# Side-chain swaps in a minibinder against an Lcl C-terminal domain protein

The target is an Lcl C-terminal domain-containing protein from Nitrospinota, or possibly one domain of it. Its site combines a hydrophobic patch, spread over strands and loops, with acidic side chains and exposed backbone around the rim.

Target sequence: MSEASAAPQNTQNNSRFVENDDDTIIDMKRRLIWCRQDSWQLTDKWLSWVQARDYAQELNKKAHGGYKDWRMPTTDEVRSLFDKSQENTDHMGQKAFLVKLFPPGFGFLCWTKETRTKTQAVRFNFRKGGITFDDVYRTSRGATRYCRDIPKSEL

Starting minibinder, 76 residues: RTKAENLALILALPAEIEMVKGQIARLLAKAGHDPSHDQQVELIKLQGKLQRVKRRLADSKAQYERQRTGLIPDNQ

Modelled complex:
Amino acid sequence: MSEASAAPQNTQNNSRFVENDDDTIIDMKRRLIWCRQDSWQLTDKWLSWVQARDYAQELNKKAHGGYKDWRMPTTDEVRSLFDKSQENTDHMGQKAFLVKLFPPGFGFLCWTKETRTKTQAVRFNFRKGGITFDDVYRTSRGATRYCRDIPKSEL
Amino acid sequence: RTKAENLALILALPAEIEMVKGQIARLLAKAGHDPSHDQQVELIKLQGKLQRVKRRLADSKAQYERQRTGLIPDNQ
């Protein structure tokens, strides 16, 4: 009897990401909640960095998902959603490496909250897995994915 | 949402809030100091639900008061 013949009857996966009923996704590793849709999916508009920063306030005013503390993600937070083992599909139908739990059709260029200069902000590229810099007023294919911290009072 | 619908929510949602609070309290008592991954997920979901129900109640109260005072129509 050198092998265990019984399979676990009720094994659970300790997933980093868990879908929520109110169009949000729980990130257990970073203790964040993400919007399920990015700004392109939410608005049907490409946003500049300035517009993306300001749109967080609109999400907060309407209490998207029941929350009023949405913000733009850091570069590190966005980079953490990139996974070459998971093939997702962007707004053009092209392969992009966003964690597959997030729905397809997102913008493959994601603004982060960081800037390099007063006029240039950081974008993360989900097709390639690296960052670029672009003018804070440029709208071309500009999107972001809002997140919020899970405060200790909710744990 | 109509004035009547807002009043119905004002009357019903406090019981739902207390139910969700009870679920949270029982989960915390069961989990103790070292909740499992599934218990942590459940807690986060219940806390989110509690926030959504509380905001729905607050919004219904605010809209009902505006409808009651004539600041907006009864069908808004």

The binder meets the site mainly through its second helix. Each round makes one or more swaps in the parent sequence, meaning the best design so far. All structures and binding effects here are computed predictions, not experimental results.

## Round 1: L28R

Does L28R tend to improve or spoil binding? It greatly improves predicted binding and is carried forward.

L28, on the binder's first helix, has no steady contact with the target. Arginine hydrogen-bonds to the backbone of target S153. Its long, polar side chain probably lets this helix help hold the target's C-terminal end.

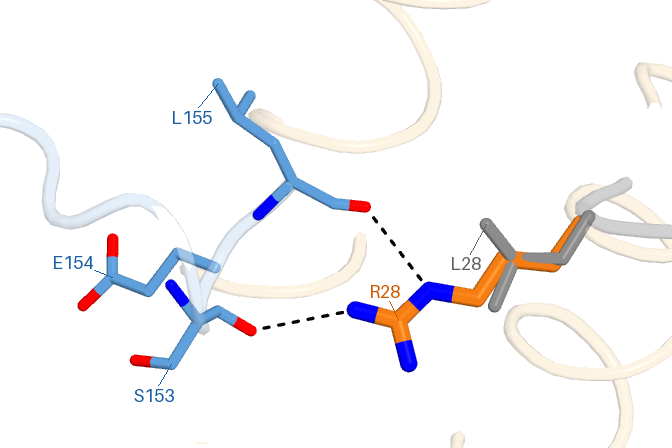
L28R beside target S153, E154 and L155, with the old side chain gray, the new one orange and target residues blue. Throughout, dashed lines are the polar contacts of just the one model drawn; only those that persist from model to model count as bonds in the text.

## Round 2: H37Y

Does H37Y improve binding, or is it a liability? It improves modelled binding and joins the parent sequence.

On the second helix, H37 rests against target N14 and M28 and hydrogen-bonds to the backbone of S15. Tyrosine keeps these contacts and also packs against S15, so its larger ring may cover this loop more fully.

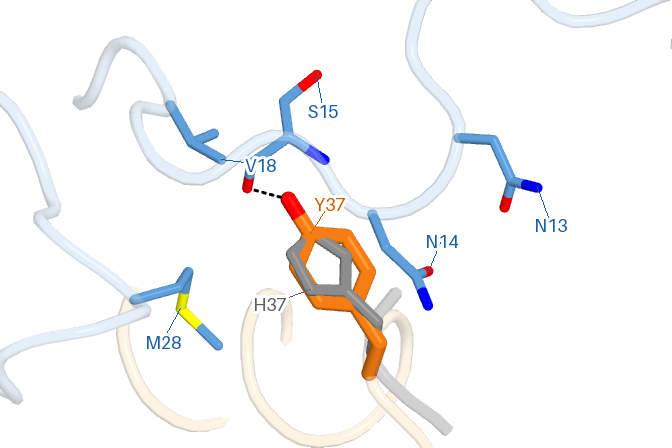
H37Y with target N14, S15, V18 and M28.

## Round 3: Q51K

Does Q51K make this a better binder? Yes, it is predicted to, and the swap is kept.

In the parent sequence, Q51 on the second helix only grazes target G66. Lysine lies against G66 and Y67 and forms a salt bridge with target E154. These gains apparently outweigh repulsion from nearby target R148.

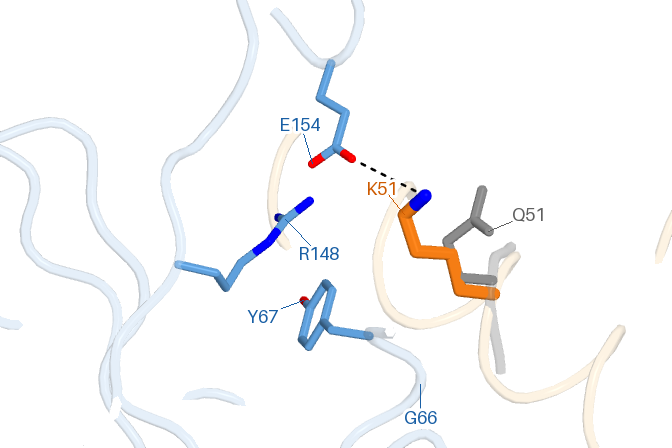
Q51K with target G66, Y67, R148 and E154.

## Round 4: H33D

Does H33D weaken binding? No, computed binding looks unaffected, and the parent sequence stays.

Position 33 lies in a binder loop where neither residue steadily touches the target, which probably leaves the new negative charge little to act on.

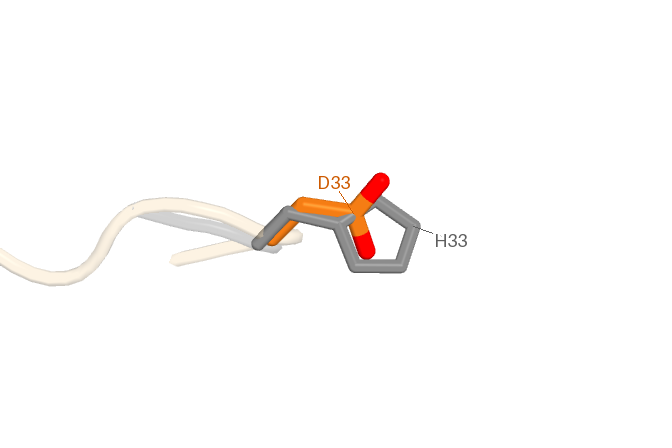
H33D, with no target residue close enough to draw.

## Round 5: Y37I, Q47M and R52Y

Would the variant with Y37I, Q47M and R52Y outcompete the parent sequence? No, it is predicted to lose by a wide margin and is dropped.

All three sit on the second helix. I37 gives up tyrosine's contacts with target N14, S15 and M28, while M47 leans on target E154 as glutamine does. Y52 loses arginine's salt bridges to target D21 and D22 and its hydrogen bond to the G65 backbone. Binder K51 also leaves target G66. Losing the charge pairing is a plausible cost, but the swaps are not tested separately here.

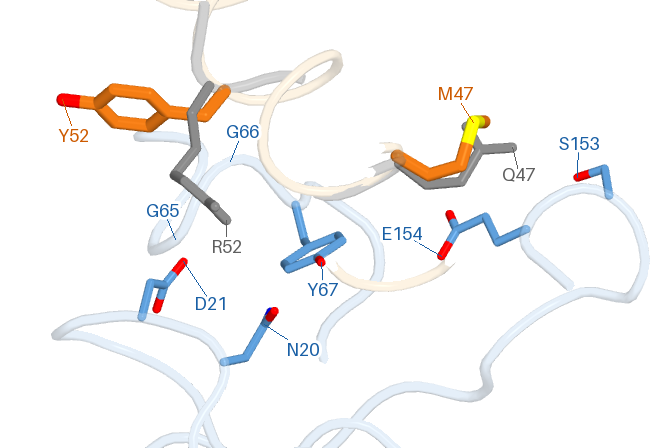
R52Y and Q47M with target D21, G65, G66 and E154.

## Round 6: I44L

Does I44L tend to help or spoil binding? It seems to do neither in the predictions, so I44 stays.

From the middle of the second helix, I44 nestles among target I26, M28, I150 and L155. Leucine trades M28 for E154, while binder Q40 gains contact with target L155. A hydrophobic side chain of equal size appears to serve about as well.

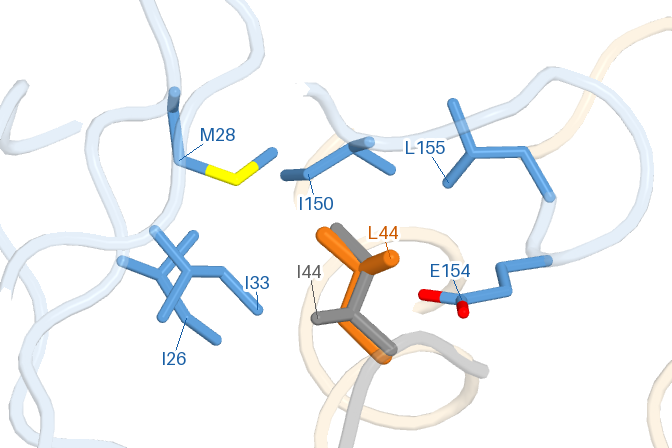
I44L among target I26, M28, I150, E154 and L155.

## Round 7: Q47K, K51H and R55S

Do Q47K, K51H and R55S improve binding, or are they a liability? Neither; together they are modelled as neutral and are not kept.

K47 still touches target E154. H51 stays against target G66 and Y67, replacing the E154 salt bridge with a hydrogen bond and avoiding the like charge near R148. Farther along the second helix, S55 loses arginine's hydrogen bonds to the backbone of target K62 and A63, and binder R52 loses its bond to target G65. These changes may be minor or may offset one another.

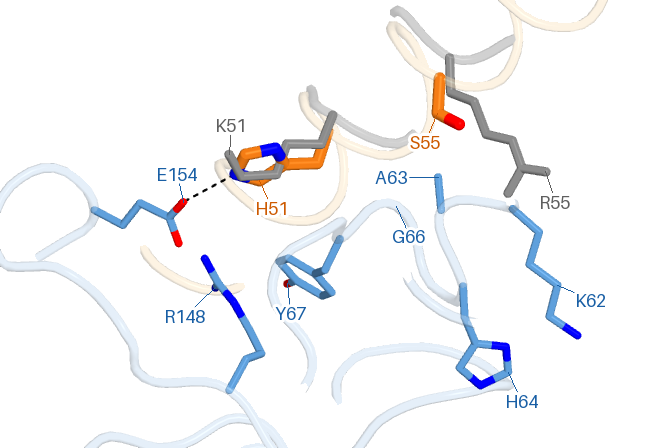
K51H and R55S with target K62, A63, Y67, R148 and E154.

## Round 8: R28H, V41F and Q47K

Do R28H, V41F and Q47K make this a better binder? No, a far worse one by prediction, and the parent sequence stands.

H28 loses the backbone hydrogen bond to target S153 and only brushes L155. On the second helix, F41 adds target I26 to valine's contacts with V18 and M28. K47 gains backbone hydrogen bonds to target S153 and L155, while binder K51 leaves target G66. Round 1 makes the loss of R28 a likely contributor, though phenylalanine's bulk could also matter.

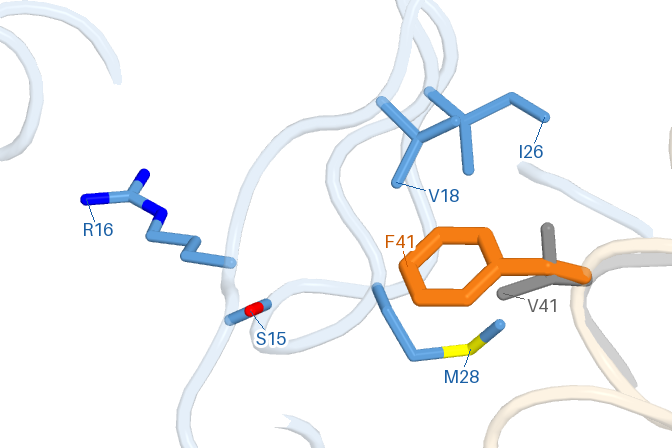
V41F with target V18, I26 and M28.

## Round 9: R55W

Does R55W weaken binding? No, predicted binding looks much the same, and the swap is not adopted.

Tryptophan lies against target K62 and A63 without arginine's hydrogen bonds to their backbone, and binder R52 loses its bond to target G65. Packing may compensate, or these bonds may contribute little.

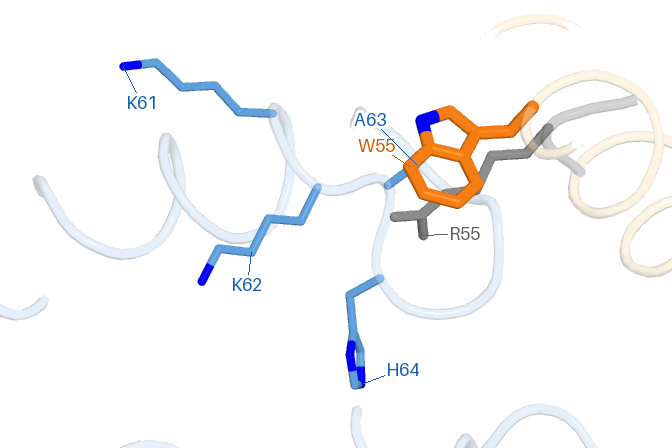
R55W beside target K61, K62, A63 and H64.

## Round 10: V41I, K45W and G48T

Would the variant with V41I, K45W and G48T outcompete the parent sequence? No, it is expected to lose and is set aside.

Along the second helix, I41 keeps valine's contacts with target V18 and M28. Where K45 and G48 hardly reach the target, W45 rests on its N20, and T48 hydrogen-bonds to its N20 and Y67. Binder R52 gains a salt bridge to target D23 but loses its bond to G65, and binder I44 leaves target M28. The added bulk may shift the helix, though no single swap can be blamed.

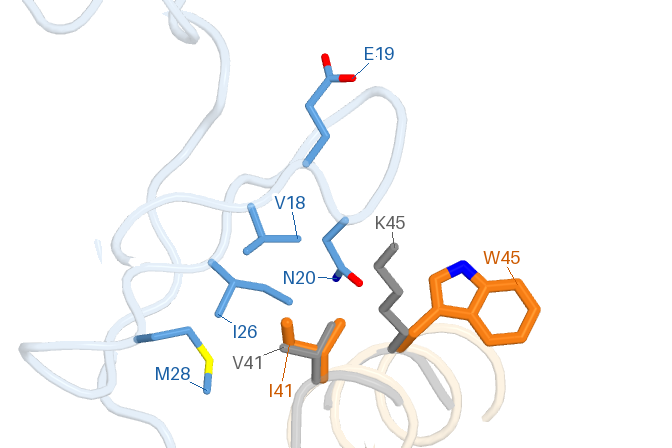
V41I and K45W with target V18, N20, I26 and M28.

## Round 11: I44M

Does I44M tend to improve or spoil binding? It spoils computed binding, so isoleucine remains.

Methionine keeps the contacts with target I26, M28, I150 and L155 and adds R31, so contacts alone do not explain the decline. Its longer, more flexible chain may fit less well than branched isoleucine or leucine.

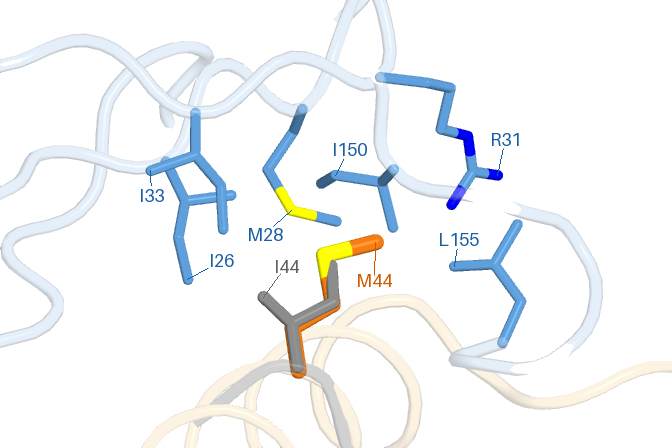
I44M among target I26, M28, R31, I150 and L155.

## Round 12: R26A, Q47N and R55V

Do R26A, Q47N and R55V improve binding, or are they a liability? They improve predicted binding, and all three enter the parent sequence.

Position 26, on the binder's first helix, has no steady target contact before or after. The shorter N47 keeps glutamine's contact with target E154 and adds a hydrogen bond to its backbone. V55 still touches target A63 but gives up arginine's backbone bonds. The new bond or the reduced positive charge could help, but the gain belongs to the set.

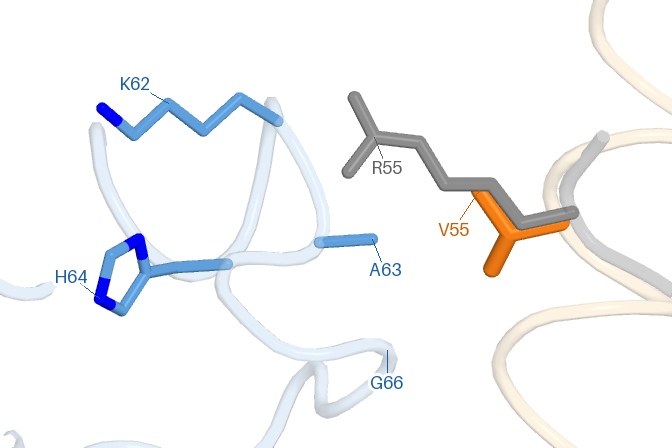
R55V with target K62, A63, H64 and G66.

## Round 13: Y37S

Does Y37S make this a better binder? No, it is modelled as about the same, and Y37 stays.

Serine loses tyrosine's contact with target N14 and its bond to the S15 backbone, and only skims M28. Given the gain in round 2, the contacts do not explain this tolerance.

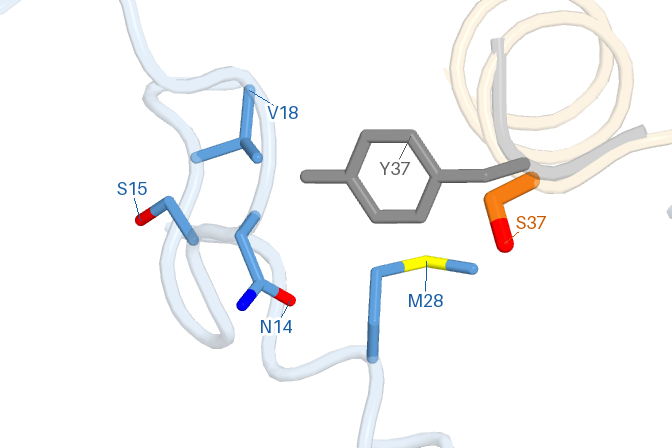
Y37S with target N14, S15, V18 and M28.

## Round 14: L43N, K45L and R52N

Do L43N, K45L and R52N weaken binding? Yes, predicted binding falls sharply, and none is kept.

On the second helix, N43 retains leucine's contact with target L155 and adds backbone hydrogen bonds to E154 and L155. L45 settles onto target N20 and I26. N52, however, loses the salt bridge to target D21 and the bond to G65. Binder R28 and N47 also lose their backbone bonds, and K51 its packing against target E154. As in round 5, removing R52 is a suspect, but it is not isolated.

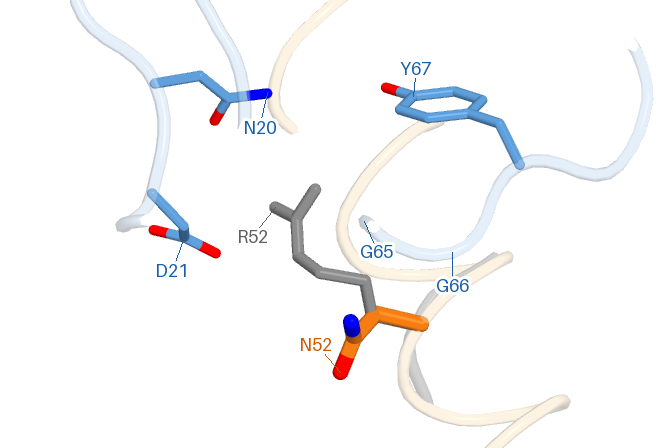
R52N with target N20, D21, G65, G66 and Y67.

## Round 15: I44R

Would the I44R variant outcompete the parent sequence? No, it is predicted to lose heavily and is discarded.

The variant cannot be placed reliably on the target, so its contacts are unknown. Isoleucine sits among target I26, M28, I150 and L155, and burying a long, charged side chain there is probably costly.

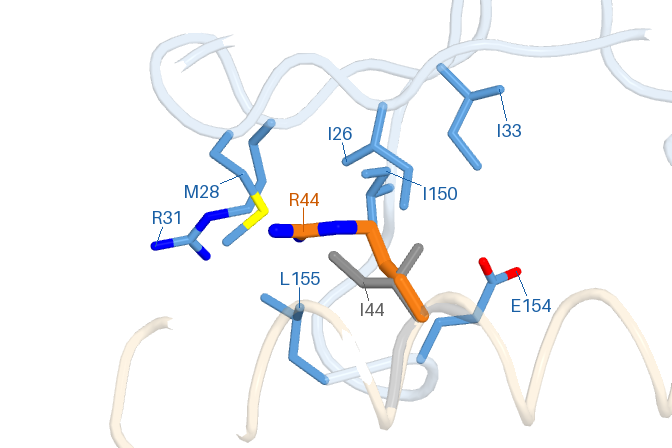
I44R laid onto the parent sequence's pose, among target I26, M28, R31, I150 and L155.

## Round 16: Y37I

Does Y37I tend to improve or spoil binding? By prediction it seems to do neither, and tyrosine is retained.

Isoleucine gives up the contacts with target N14 and S15 and scarcely reaches M28. This suggests that Y37I alone does not account for round 5, although the parent sequence differs between the two rounds.

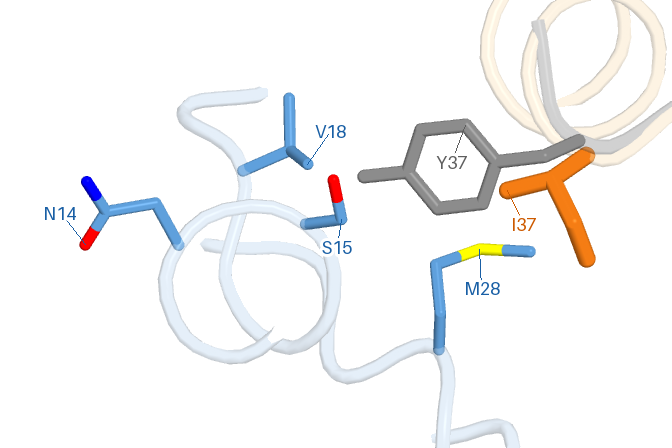
Y37I with target N14, S15, V18 and M28.

## The resulting design

The best design comes from round 12 and carries R26A, L28R, H37Y, Q47N, Q51K and R55V. It is predicted to bind far better than the start, and its interface is modelled with confidence.

Final sequence: RTKAENLALILALPAEIEMVKGQIAALRAKAGHDPSYDQQVELIKLNGKLKRVKVRLADSKAQYERQRTGLIPDNQ

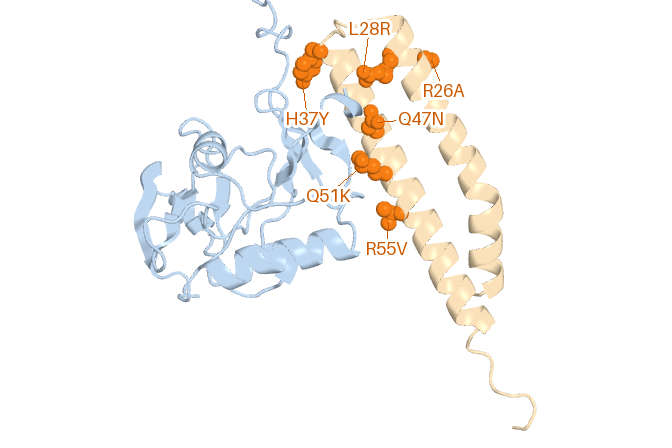
The whole final complex, with the target pale blue, the binder pale orange and side chains that differ from the start as orange spheres.

## What this target wants

At the centre, the predictions favor a branched hydrophobic residue, isoleucine or leucine, at binder position 44. Beside it, binder V41 covers target V18 and M28, and binder L43 meets target L155.

Around the rim, they favor polar partners: arginine at binder position 28 for the target's C-terminal backbone, lysine at 51 for target E154, and probably arginine at 52 for target D21. Binder N47 is favored as part of a set. Positions 33 and 55 appear tolerant, as does 37 in the final design, despite tyrosine's earlier benefit.

The predictions argue against methionine and especially arginine at binder position 44. On the less direct evidence of combined swaps, they also discourage removing R28 or R52, or enlarging positions 41, 45 and 48 together.